Mutations in a minibinder for an AbiEi antitoxin domain protein

The starting design is a 90-residue helical minibinder that lays its first helix across the target, an AbiEi antitoxin C-terminal domain-containing protein from Actinomycetota.

Starting design: MLSPAERKFFFAFARLLQAAAPNGGRFDGDPEETDLEEVVGLPSFAAEFFRAVLRKAREEGISLVKAYLEYSRENREELEEVLRRLEEER

Target: MTGWVMLMSDTMGTLYMLAEAQAGYFTAAQAVAAGVSRRALSGRARAGDLDHVRYGLYRLRRFPSHPHEDVVAACLWVGPDCAASHETALVVHGVSDAMPAAIHVTVPRPFRGAQPGVIVHRAPLESADREVRDSVSVTTLARTLVDVATVSDPSLVRQAVAEAIRDGKLARRQVRKLARDEPNLAPILVDALAVEQ

Along binder helix 1, Phe10 rests against target Trp4, Met8 and Met17, Phe11 reaches target Val132, and Gln18 hydrogen-bonds to target Thr27. Binder helix 4 adds contacts with target Met8 and Ala34. All structures and effects described here are computed predictions, and real binding may differ. Each step mutates the baseline, meaning the best design so far.

1. Binder Leu17, in helix 1, rests against target Ala33. Should Leu17Phe be avoided? Yes, predicted binding drops, and leucine stays. The variant cannot be placed reliably on the target, perhaps because a rigid ring needs more room than this alanine-rich surface leaves.

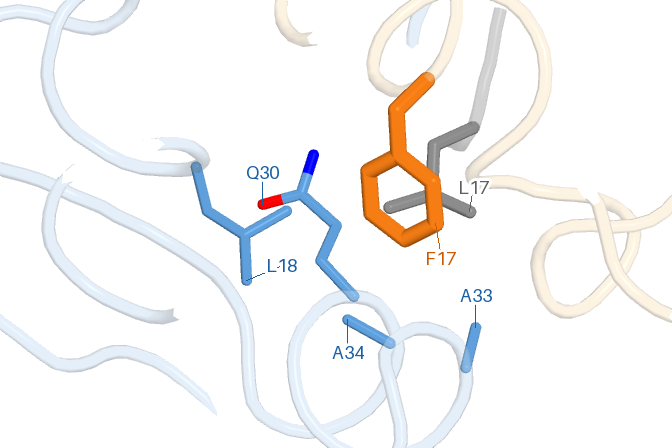
Leu17Phe, with the old side chain in gray, the new one in orange, and target Leu18, Gln30, Ala33 and Ala34 in blue. Throughout, dashed lines are the polar contacts of just the one model drawn; the text counts only contacts that most of the models share.

2. Binder Phe11, also in helix 1, contacts target Ala21, Gln22 and Val132. Is binding up, down or flat after Phe11Ser? Down, in the prediction, so the baseline stands. No dependable bound structure emerges, and small, polar serine probably cannot cover the patch that the ring buries.

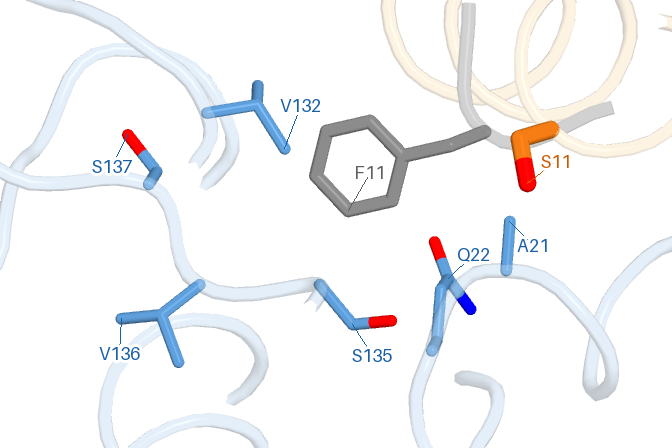
Phe11Ser beside target Ala21, Gln22, Val132 and Ser135.

3. Binder Leu2, in the loop before helix 1, lies against target Glu20. Does Leu2Ile leave the target bound more firmly than the baseline does? No, the modelled hold is less firm, and leucine is kept. The variant's position is uncertain, though branching nearer the backbone may spoil the loop's fit.

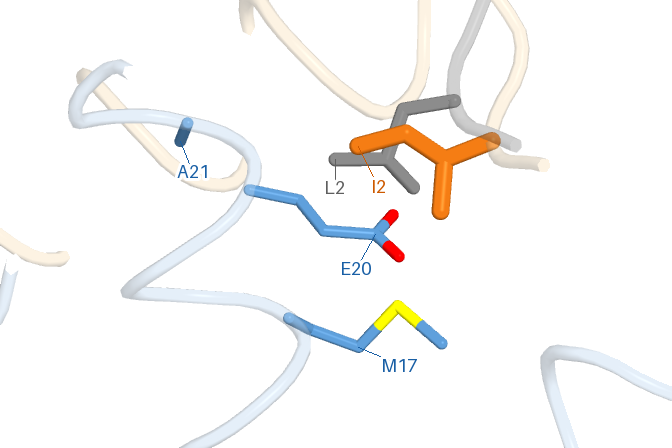
Leu2Ile, overlaid on the earlier design's pose, near target Met17, Glu20 and Ala21.

4. Binder Glu38, in helix 2, only grazes target Ser127. Should Glu38Asn be avoided? No, it greatly boosts predicted binding and becomes part of the baseline. Asn38 hydrogen-bonds to target Arg130 through both backbone and side chain. Binder Arg15 also gains a hydrogen bond to target Ser137, and binder Val65 meets target Thr14. The shorter, neutral amide may fit this polar edge better than glutamate.

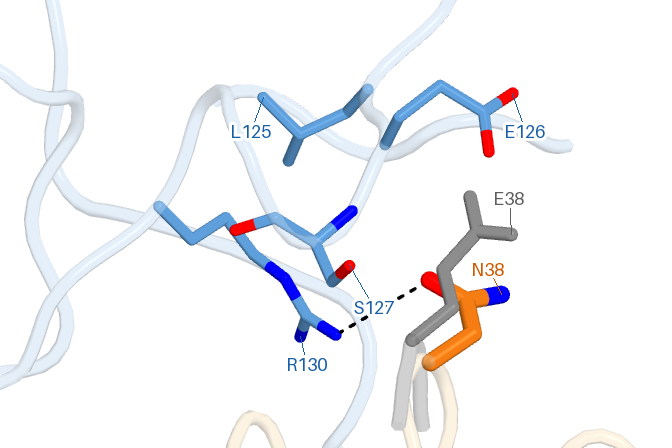
Glu38Asn, with the old binder overlaid on the new pose, near target Glu126, Ser127 and Arg130.

5. Binder Arg15, in helix 1, touches target Pro80, hydrogen-bonds to its backbone and to target Ser137, and sits near target Arg130. Does binding go up, go down or stay flat with Arg15Leu? It is predicted to go up, and the mutation is carried forward. Leu15 keeps only the packing against Pro80. Binder Ala14, Leu17 and Gln18 gain contacts with target Gln22, Ala34 and Leu76 respectively, while binder Asn38's backbone bond is among the losses. Removing repulsion between the arginines plausibly outweighs the lost hydrogen bonds.

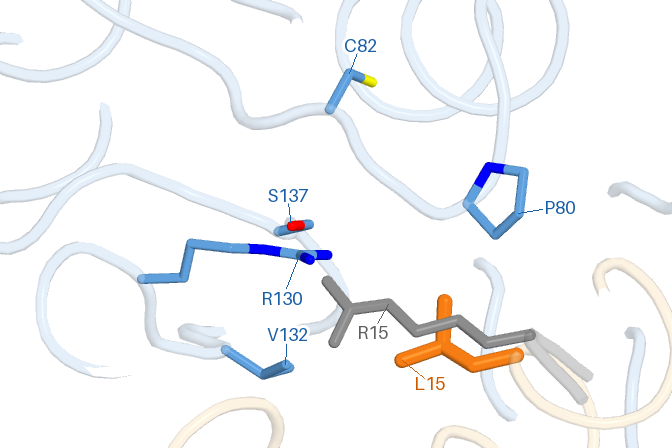
Arg15Leu among target Pro80, Arg130, Val132 and Ser137.

6. Binder Asn38 now leans on target Ser127. Is the target held more firmly after Asn38Ser? No, less firmly by the prediction, so asparagine remains. Ser38 makes no lasting contact, and binder Gln18 loses its hydrogen bond to the backbone of target Leu76. Serine may be too short for a place where glutamate is too long or unsuitably charged.

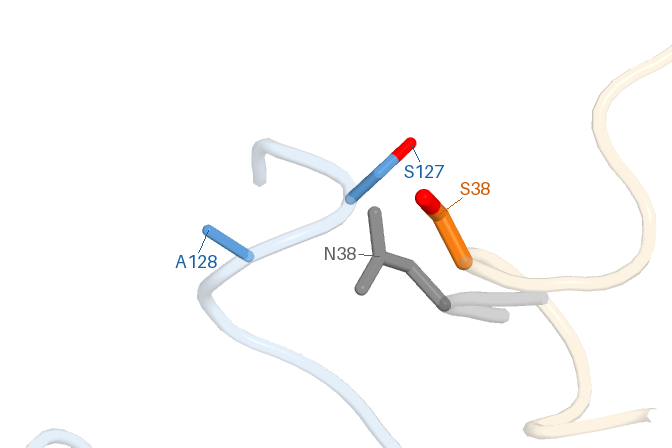
Asn38Ser next to target Ser127 and Ala128.

7. Binder Arg7, in helix 1, contacts target Ala21. Is Arg7Phe a mutation to avoid? Yes, expected binding falls sharply, and it is dropped. With no trustworthy placement, the cause is unclear, but this position may need a flexible side chain whose tip tolerates water.

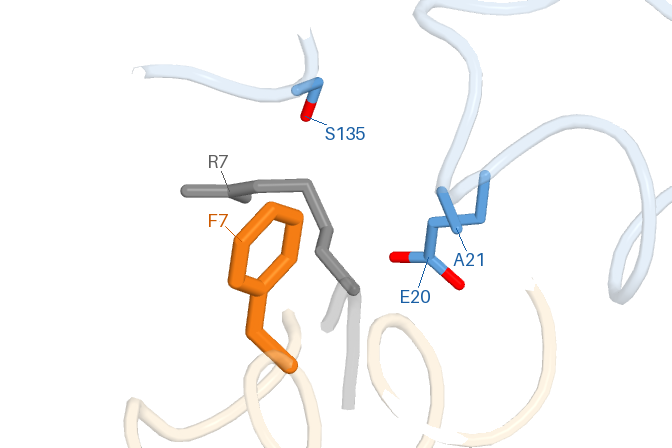
Arg7Phe near target Glu20, Ala21 and Ser135.

8. Binder Ala19, in helix 1, just brushes target Pro80. Up, down or flat: where does Ala19Leu leave binding? About flat, as computed, so alanine stays. Leu19 settles against Pro80, and the binder's aromatic residues gain contacts with target Trp4 and Met8 but lose others with target Thr14 and Leu18. These changes may cancel out.

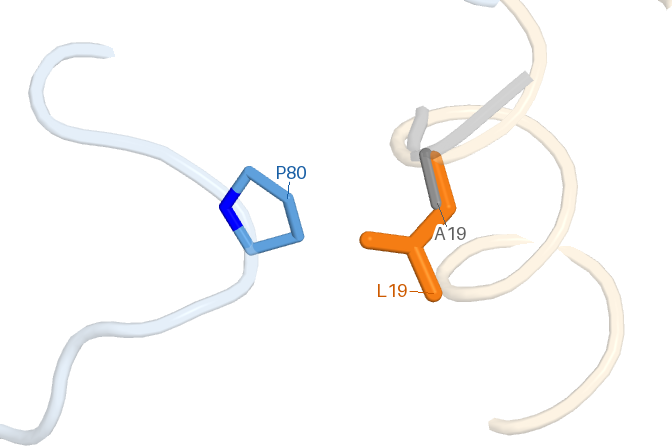
Ala19Leu beside target Pro80.

9. Binder Val40, in helix 2, sits against target Val132. Does Val40Tyr give a firmer hold than the baseline? Yes, a firmer one is predicted, and this variant becomes the baseline. Tyr40 itself only skims Val132, but the binder shifts, bringing its Val39 against target Arg130 and shedding contacts with target Thr14, Met17 and Leu18. Tyrosine's own contacts do not explain the gain, which may come from the repositioning.

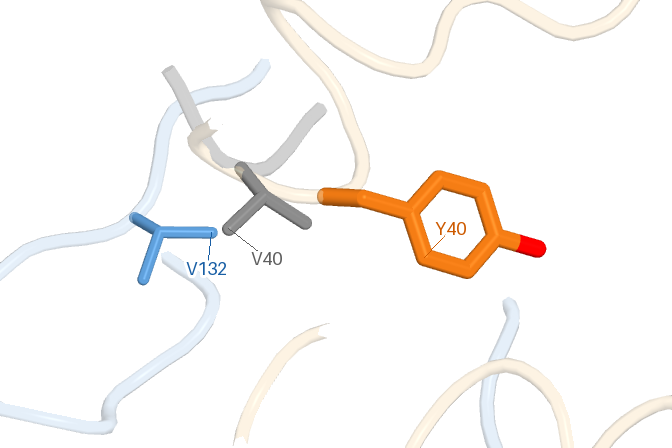
Val40Tyr beside target Val132.

10. Binder Gly25, in the loop after helix 1, has only glancing contact with target Ala33. Should Gly25Phe be avoided? Yes, modelled binding drops steeply, and glycine is retained. The variant has no convincing bound arrangement. The turn may depend on glycine's backbone freedom, or lack space for a ring.

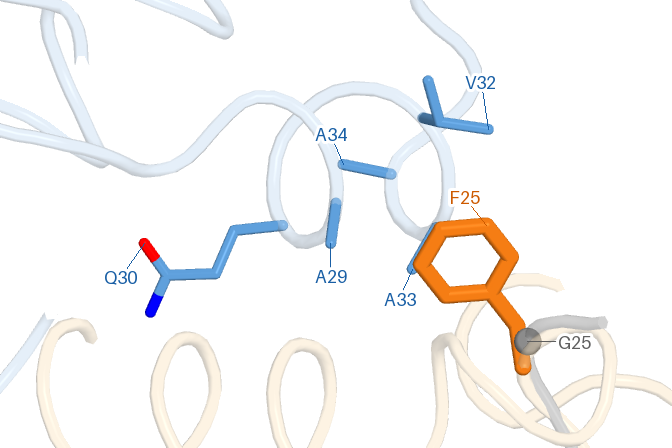
Gly25Phe, overlaid on the earlier design's pose, near target Ala29, Val32 and Ala33.

11. Binder Tyr68, in helix 4, lightly touches target Trp4 and Leu7. Is binding up, down or flat after Tyr68Leu? Down, by the prediction, leaving the baseline unchanged. Leu68 meets target Met8 and some contacts appear elsewhere, but binder Leu2 leaves target Ala21 and binder Val39 leaves target Arg130. Tyrosine may help set how the whole binder sits.

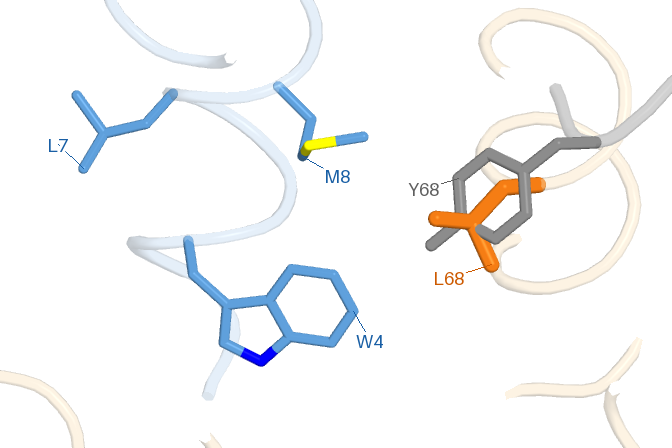
Tyr68Leu near target Trp4, Leu7 and Met8.

12. Tyr68Trp puts a larger ring at that same binder position, on the fringe of target Trp4 and Leu7. Is the target bound more firmly? No, it is expected to be bound far less firmly, so tyrosine stays. Trp68 reaches target Met8, and binder Ala19 meets target Pro80. These added contacts do not explain the loss. Since leucine also does worse, tyrosine's particular shape or hydroxyl may matter.

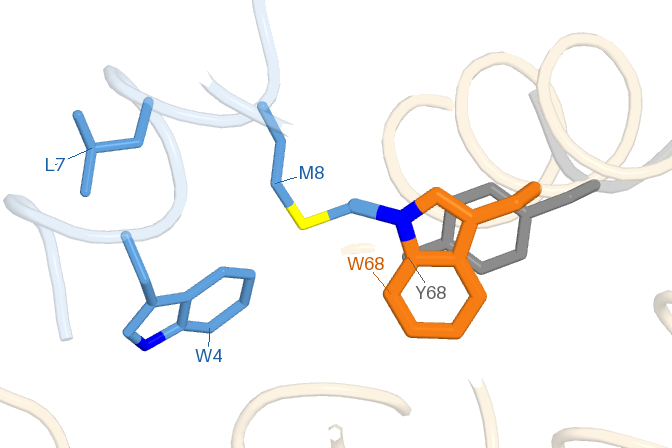
Tyr68Trp near target Trp4, Leu7 and Met8.

13. Binder Met1, at the tip of the opening loop, scarcely reaches target Glu20. Should Met1Arg be avoided? Not necessarily; it is predicted to be roughly neutral, though it is not carried forward. Arg1 only grazes target Glu20 and Pro64, and binder Leu2 loses contact with target Ala21. The chain end is probably too loosely engaged to matter much.

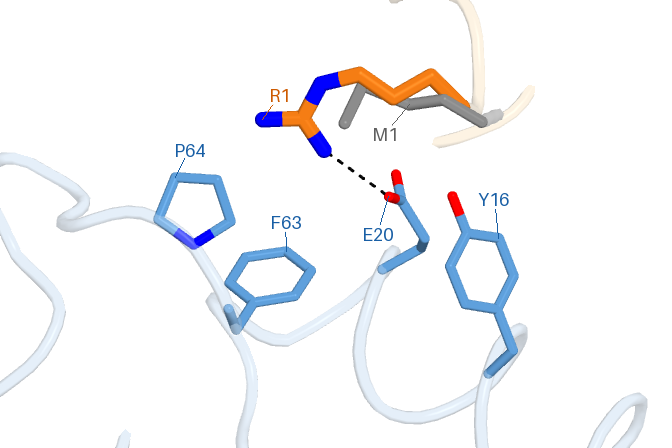
Met1Arg near target Tyr16, Glu20, Phe63 and Pro64.

14. Binder Leu17, in helix 1, now contacts both target Ala33 and Ala34. Does binding rise, fall or hold level with Leu17Tyr? Computed binding falls a long way, and leucine is kept. No reliable complex is obtained. As with phenylalanine, the ring probably crowds a place where the helices approach closely, and burying a hydroxyl could add a further cost.

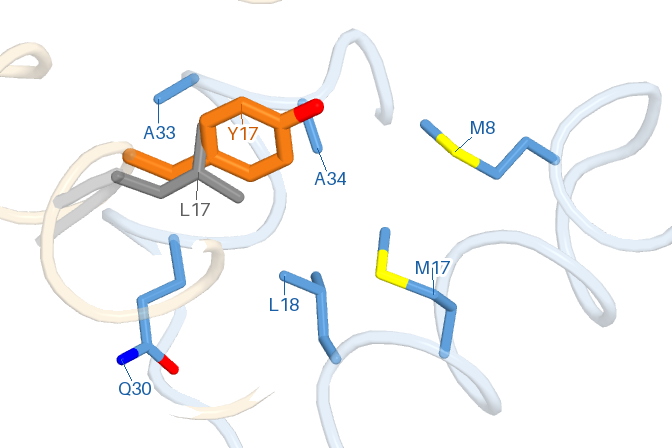
Leu17Tyr among target Leu18, Gln30, Ala33 and Ala34.

15. Binder Phe10, in helix 1, nestles against target Trp4 and Met17. Does Phe10Tyr leave the target more firmly bound than the baseline does? No, less firmly in the prediction, so phenylalanine stays. Tyr10 keeps both partners, and binder Glu80 gains a contact with target Met1. The contacts alone do not explain the decline, but a hydroxyl may be unwelcome in this nonpolar patch.

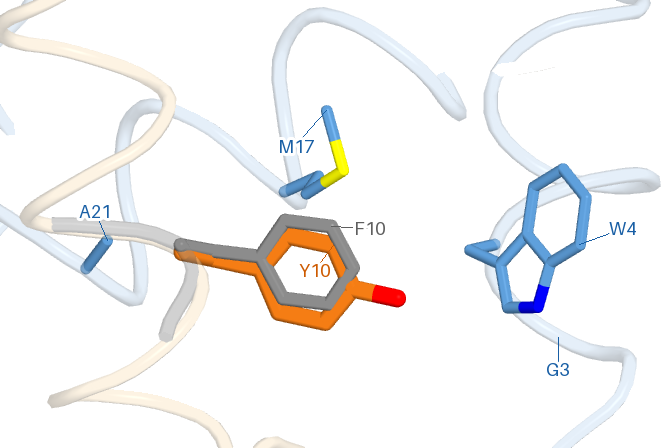
Phe10Tyr near target Gly3, Trp4, Met17 and Ala21.

The best design overall combines Glu38Asn, Arg15Leu and Val40Tyr. Its interface is modelled with confidence, and it is predicted to bind far better than the starting design.

Final design: MLSPAERKFFFAFALLLQAAAPNGGRFDGDPEETDLENVYGLPSFAAEFFRAVLRKAREEGISLVKAYLEYSRENREELEEVLRRLEEER

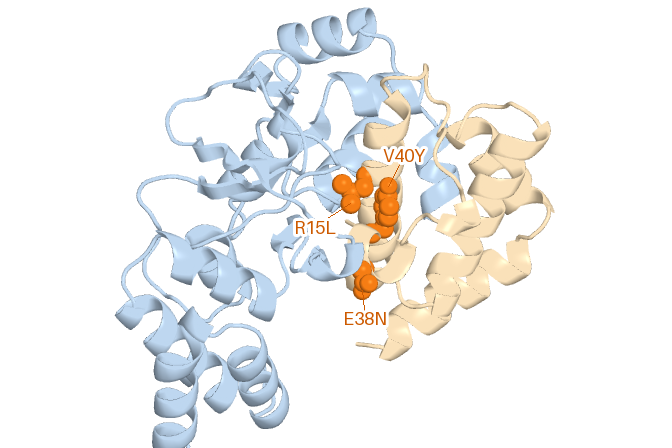
The whole final complex, with the target in pale blue, the binder in pale orange, and side chains that differ from the start as orange spheres.

The predictions favor an interface carried mainly by binder helix 1, with nonpolar side chains of closely matched size: Phe10 against target Trp4 and Met17, Phe11 against target Val132, and Leu17 against target Ala33 and Ala34. Binder Gln18 adds a hydrogen bond to the target backbone, and binder Phe13, Val39, Val65 and Leu69 extend the packing, although these positions are not varied here.

Near target Arg130 and Val132, the predictions favor leucine over positively charged arginine at binder position 15, asparagine at 38 and tyrosine at 40, even though none is among the main contacts of the final complex. They also favor keeping binder Leu2, Arg7, Gly25 and Tyr68. The changes to avoid are aromatic rings at binder positions 7, 17 and 25, serine at 11 or 38, and an added hydroxyl at 10. Extra packing alone, as at 19 or 68, is no assurance of better predicted binding.